# Designing a nanobody against a bacterial carrier domain-containing protein

Our target is a carrier domain-containing protein from bacteria.

The target sequence: MTTEQAHSPRAISVDEALAWVAEMFEEPRENVQAATPRDEIPAWDSLGQLVLMAQLDERFGIRLTEAELPGLKSVQDILDVLQRHDRLTDGSLRTSA

The starting nanobody, numbered sequentially along the chain: QVQLVESGGGLVQAGGSLRLSCAASGFISGIVLTRWYRQAPGKEREWVAAITSRGGITYYADSVKGRFTISRDNAKNTVYLQMNSLKPEDTAVYYCNVLRLDEDDHLQNYWGQGTQVTVSA

Predicted starting complex, target first:
Amino acid sequence: MTTEQAHSPRAISVDEALAWVAEMFEEPRENVQAATPRDEIPAWDSLGQLVLMAQLDERFGIRLTEAELPGLKSVQDILDVLQRHDRLTDGSLRTSA
Amino acid sequence: QVQLVESGGGLVQAGGSLRLSCAASGFISGIVLTRWYRQAPGKEREWVAAITSRGGITYYADSVKGRFTISRDNAKNTVYLQMNSLKPEDTAVYYCNVLRLDEDDHLQNYWGQGTQVTVSA
Repeated sequence: MTTEQAHSPRAISVDEALAWVAEMFEEPRENVQAATPRDEIPAWDSLGQLVLMAQLDERFGIRLTEAELPGLKSVQDILDVLQRHDRLTDGSLRTSA
Repeated sequence: QVQLVESGGGLVQAGGSLRLSCAASGFISGIVLTRWYRQAPGKEREWVAAITSRGGITYYADSVKGRFTISRDNAKNTVYLQMNSLKPEDTAVYYCNVLRLDEDDHLQNYWGQGTQVTVSA
């Protein structure tokens, strides 16, 4: 049975988030690490940033402000967005409400 | 399995207006972004405009800012491109594109067959 969780938005591990970033920007998984800068990810151009914003909203319920967009310069910045919105399971040690 | 049907293309004189429609059907849950692209004869396909599925946030290529407006009618699952102050250089086949997260959270692209816009001098 495929479990579709009742809770939204979903949380994922750091490794799953890195895989998600790699798929989104059409990069081999091994090319995407937390420290990978945006300028080493060719598909992370202005349209790629729009895709990232749309997926953060649809998948994770995260709406970035215009002020937050200039700060997205590396994969770590994406992970930091997920972490401060409690979307990383291994960035949050709490499993209880 | 998103099906996209574009309509509203045609022949118009420079300075005129057209409204394109992109009606989505099938598995429309999980759509994150709807985009318009265009391809003029002898040129590469280029992005024109986008609207997010949630929040309705809009983005435009510089070449169309102030003249084109993308919008959504949620009740009809339809995205529109209002094109005003048309120029001959806007002549192209216009394509609707939908970006959707499938059940496994993989991104899938869906494209319509396109609608011709011709702007005469």

All the structures and binding effects you will meet here are computed predictions, not laboratory measurements.

## L99R

We begin in the binder's CDR3, where L99 rests against the target's V51. Under L99R, the interface is predicted to become weaker than in the starting design. The candidate has no reliable placement, so we cannot inspect its contacts, but a long, charged side chain is probably a poor partner for valine. The starting design remains our template, the best design so far.

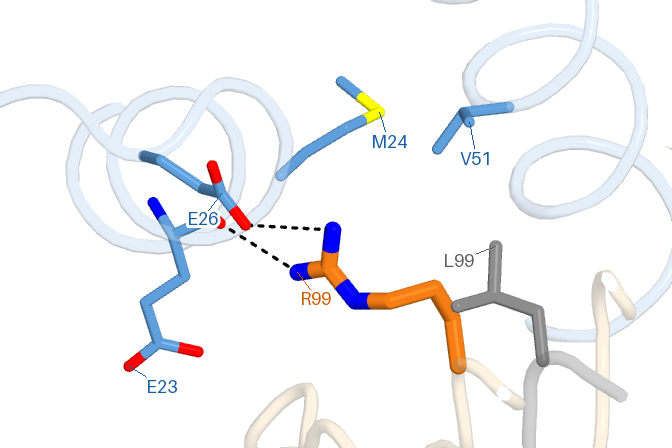
L99R near target E23, M24, E26 and V51, with the old side chain in gray, the new one in orange and target residues in blue. Each close-up shows one of several predicted models, with close polar atoms joined by dashes; the description keeps to bonds found in a majority of the models.

## L107Q

Further along CDR3, L107 lies against the target's M24 and Q55. For L107Q, predicted binding improves greatly over the template.

The glutamine hydrogen-bonds to target Q55 and to the backbone of M24, while its own backbone bonds to target E23. Elsewhere, binder R54 loses a hydrogen bond to the backbone of target D57 but escapes the like charge of target R63. The likely lesson is that this site offers polar partners that a leucine side chain cannot use. We carry L107Q forward.

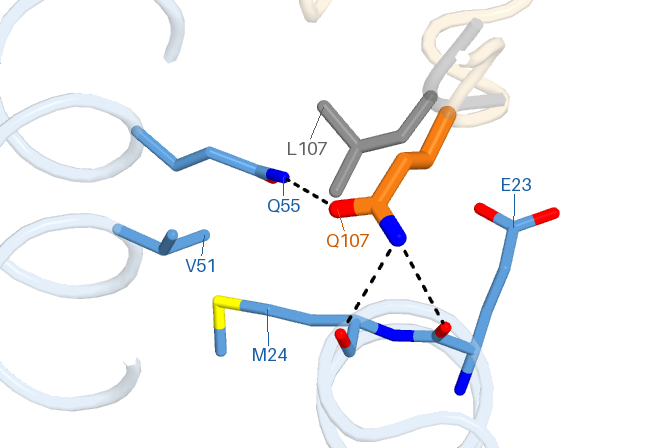
L107Q with target E23, M24, V51 and Q55.

## L101F

Binder L101, also in CDR3, only brushes the target's Q55, E58 and R59. All told, the L101F variant is predicted to bind far more weakly than the template. No convincing complex emerges. Perhaps a rigid ring fits badly here, though light contact alone would not have warned us. We keep leucine.

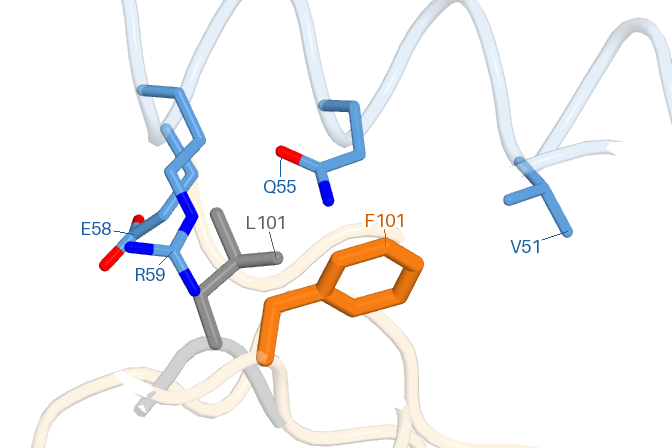
L101F with target V51, Q55, E58 and R59.

## Q107N

Now take binder Q107, with its hydrogen bonds to target E23, Q55 and the M24 backbone, and shorten it by one carbon. Carrying Q107N, the binder is predicted to be impaired relative to the template.

Asparagine keeps the bonds to E23 and Q55 but misses M24. Packing shifts elsewhere too: binder T52 gains target L50, while binder Y37, Y59 and L99 lose target L47, M53 and V51, respectively. Reach seems to matter along with polarity, and glutamine stays.

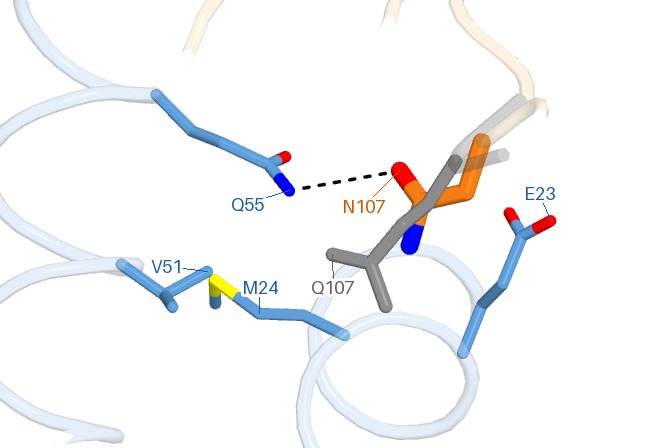
Q107N with target E23, M24, V51 and Q55.

## L101R

Back to binder L101, at the fringe of target Q55, E58 and R59, this time with a positive charge. After L101R, we expect a loss in affinity relative to the template.

Yet the arginine forms a salt bridge with target E23 and a hydrogen bond to Q55. It also comes close to target R59, and that repulsion may outweigh the gains. The template stands.

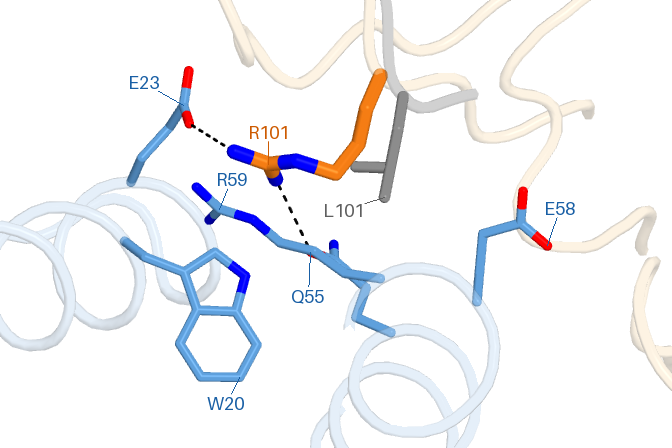
L101R with target W20, E23, Q55, E58 and R59.

## L101D

What about a negative charge in place of that same leucine, beside target Q55, E58 and R59? Under L101D, the modelled interface becomes much weaker.

The aspartate hydrogen-bonds to Q55 and pairs with R59, while binder D105 trades its own salt bridge to R59 for a backbone hydrogen bond. These contacts hardly explain so large a drop. With a ring and both charges faring worse, I infer that this spot suits a moderate, uncharged side chain. Leucine stays.

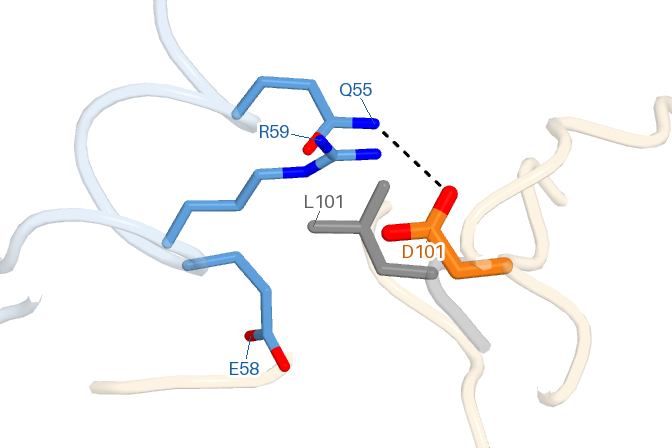
L101D with target Q55, E58 and R59.

## L33Y

Over in CDR1, binder L33 nestles against the target's V51 and A54. For L33Y, computed binding deteriorates sharply. The candidate cannot be positioned with any certainty, plausibly because a tyrosine is too bulky for this close hydrophobic contact. We leave the substitution behind.

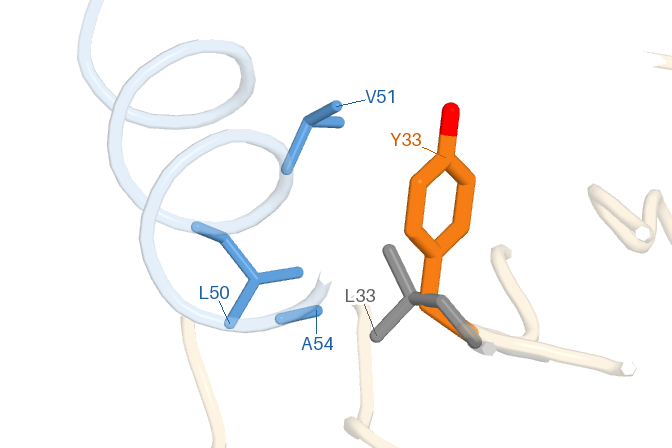
L33Y with target L50, V51 and A54.

## A50G

In CDR2, the binder's A50 just grazes the target's L50, which happens to share its number. All told, the A50G variant is predicted to bind more weakly than the template.

Glycine still grazes that leucine, and binder T52 picks up target A54, so the contacts say little. Removing the methyl group may leave a gap or loosen the backbone. The template is unchanged.

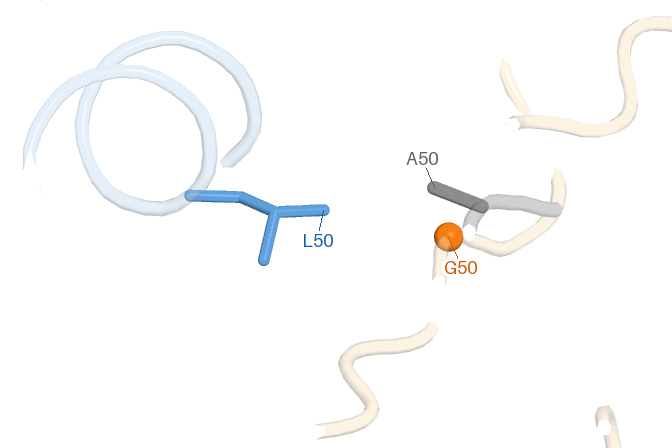
A50G with target L50.

## A50V and N109K

This candidate has two substitutions. Binder A50 makes that faint contact with target L50, and binder N109, in CDR3, has no lasting contact at all. Carrying A50V and N109K, the binder is improved in predicted binding.

Valine packs against target L47 and L50, and lysine forms a salt bridge with target E26. Binder T52 also gains target L50, while binder Y37 and Y59 lose target L47 and M53. Fuller hydrophobic packing and a new charge pair could each help, and we cannot divide the credit. Both enter the template.

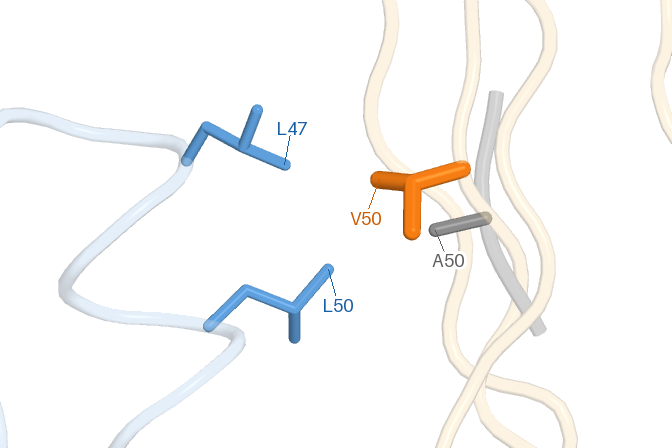
A50V with target L47 and L50.

## V50I and D104L

Here is another pair. Binder V50 sits against target L47 and L50, while binder D104, in CDR3, has no steady partner on the target. After V50I and D104L, the prediction is a large loss in affinity.

There is no dependable structure to examine. Isoleucine might overfill the space, or losing the aspartate might unsettle CDR3, but the candidate cannot tell us which. We adopt neither.

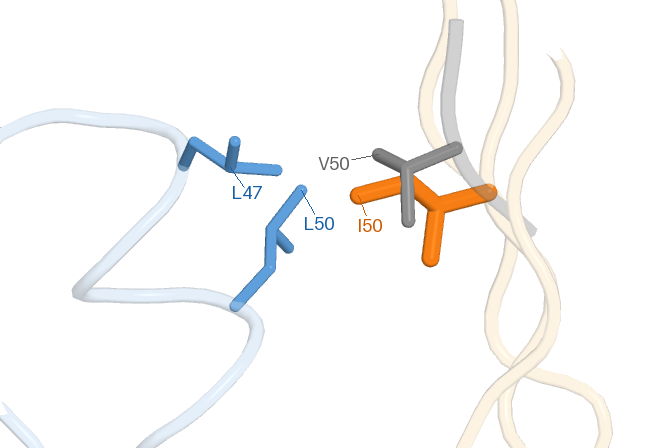
V50I with target L47 and L50.

## Q107R

In the current template, binder Q107 packs against target E23 and hydrogen-bonds to it and to Q55. Under Q107R, the interface is expected to become far weaker.

No well-defined binding mode appears, despite the acidic partner nearby. Taken with leucine and asparagine, this suggests a site that needs a neutral, polar side chain of glutamine's length. We retain Q107.

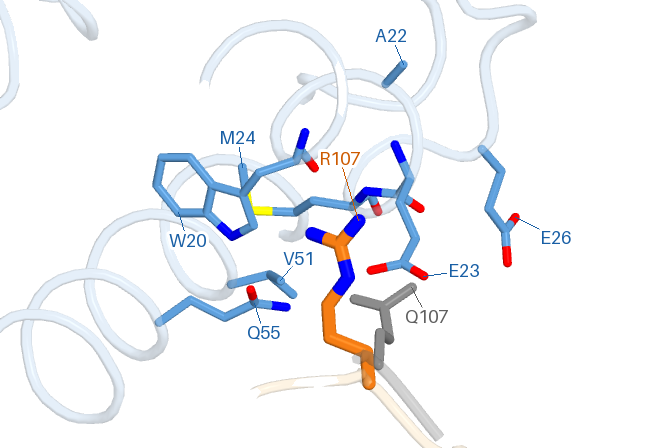
Q107R laid onto the template's pose, with target W20, A22, E23, M24, E26, V51 and Q55.

## R54W

Binder R54, in CDR2, lies along the target's D57 and E58 and forms salt bridges with them. For R54W, predicted binding deteriorates relative to the template.

Tryptophan packs against target D57 and R63 but cannot replace the charge pairing, which is the likely cost. Although binder Q107 gains packing with target M24, binder V50 and T52 lose target L50, and binder V32 loses target Q55. Arginine stays.

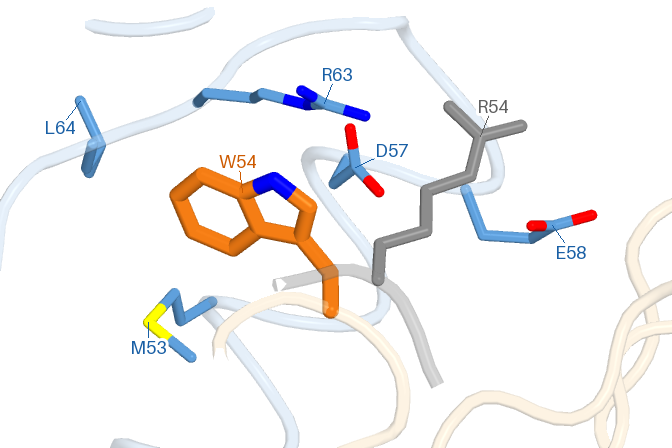
R54W with target M53, D57, E58, R63 and L64.

## Y59L

Also in CDR2, binder Y59 now makes only glancing contact with target L50. All told, the Y59L variant is predicted to bind more strongly than the template.

Leucine settles against target S46 and L47. Across the interface, binder Q107 packs against target M24 and regains the bond to its backbone, while binder D105 loses a salt bridge to target R10. The smaller aliphatic side chain may let the whole nanobody seat better. Y59L joins the template.

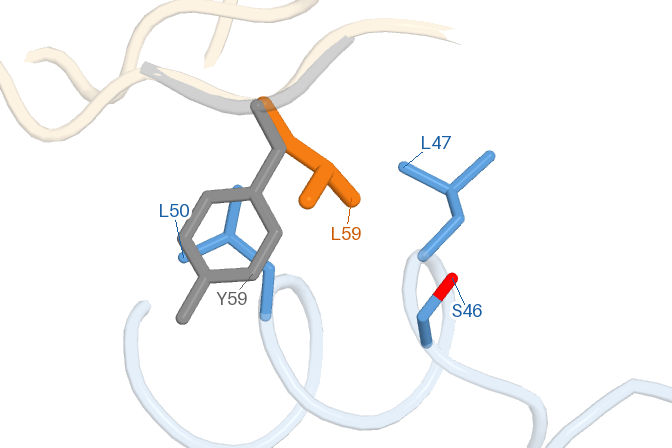
Y59L with target S46, L47 and L50.

## S29D

Binder S29, in CDR1, has no consistent contact with the target. Carrying S29D, the binder is essentially unchanged in predicted binding. The aspartate finds no partner either, so its charge presumably has little to act on. We keep serine.

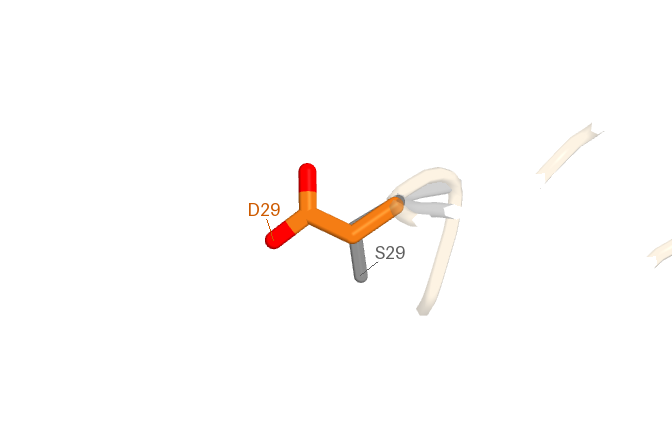
S29D, with no target residue close enough to be drawn.

## D105G

In CDR3, binder D105 leans on target R59 and forms a salt bridge with it. After D105G, the binder shows approximate parity with the template in predicted affinity.

Glycine only skims target W20, E23 and R59, and binder L99 loses its packing with target V51. Apparently the salt bridge adds little overall, perhaps because water competes for both charges. With nothing gained, aspartate stays.

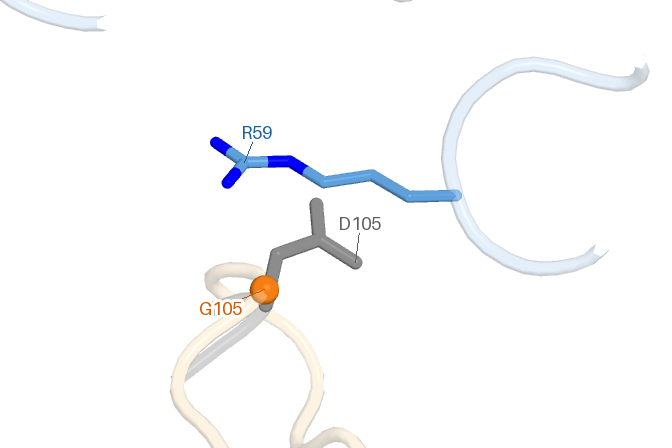
D105G with target R59.

## I57R

Binder I57, in CDR2, packs against target L50. Under I57R, the modelled interface becomes neither appreciably stronger nor weaker.

Arginine keeps L50, adds target M53 and forms a salt bridge with target E66. The cost of immobilizing and desolvating a long, charged side chain may cancel those gains. The template keeps isoleucine.

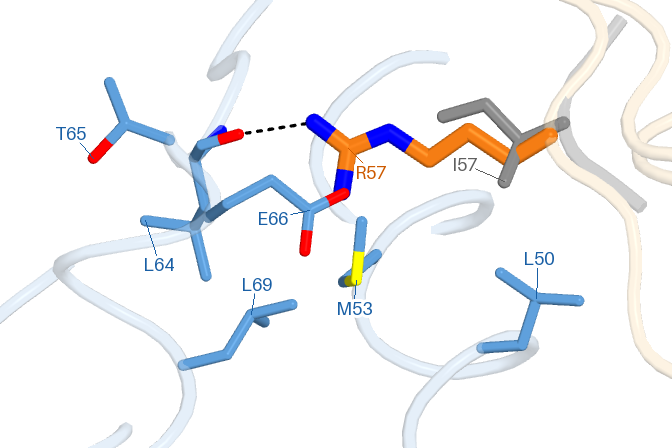
I57R with target L50, M53, L64, T65, E66 and L69.

## L33F

We return to binder L33, now resting on target V51, and try a ring without a hydroxyl. For L33F, predicted binding deteriorates severely, and the candidate finds no trustworthy orientation on the target. Since tyrosine does likewise, the ring's size or shape is a likelier problem than polarity. Leucine stays.

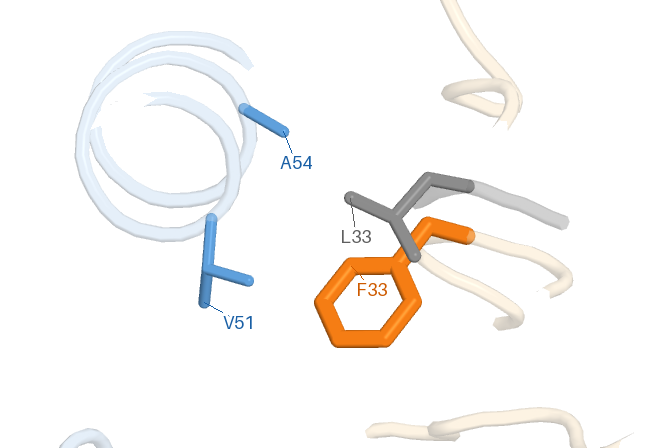
L33F with target V51 and A54.

## What this target wants from a binder

Our best design carries A50V, Y59L, L107Q and N109K. It is predicted to bind far better than the starting nanobody, with a confidently modelled interface.

Its sequence: QVQLVESGGGLVQAGGSLRLSCAASGFISGIVLTRWYRQAPGKEREWVAVITSRGGITLYADSVKGRFTISRDNAKNTVYLQMNSLKPEDTAVYYCNVLRLDEDDHQQKYWGQGTQVTVSA

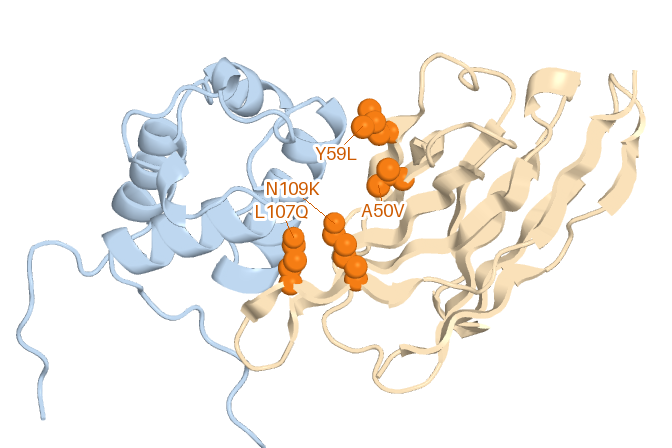
The final complex, with the target in pale blue, the binder in pale orange and side chains that differ from the start as orange spheres.

So what do the predictions favor? Over the target's hydrophobic L47, L50, V51 and A54, they favor compact aliphatic side chains: binder L33, L59 and L99, along with V50, whose gain comes only in company with K109. Binder V32, R35, W47, T52 and I57 complete that packing.

Around this patch, they favor well-matched polar groups. Above all, that means glutamine at binder position 107, bonding to target E23, M24 and Q55, with binder H106 also engaging E23. They favor arginine at binder position 54, facing target D57 and E58, and are consistent with lysine at 109, facing target E26. Binder position 101 does best with leucine, even amid charged neighbors.

The predictions argue against aromatic rings at binder positions 33, 54 and 101, arginine at 99 or 107, either charge at 101, asparagine at 107, glycine at 50, and V50I combined with D104L. Positions 29, 57 and 105 tolerate the substitutions tried. And remember that a new salt bridge alone is no promise of better predicted binding here: the side chain seems to need the right size and shape as well.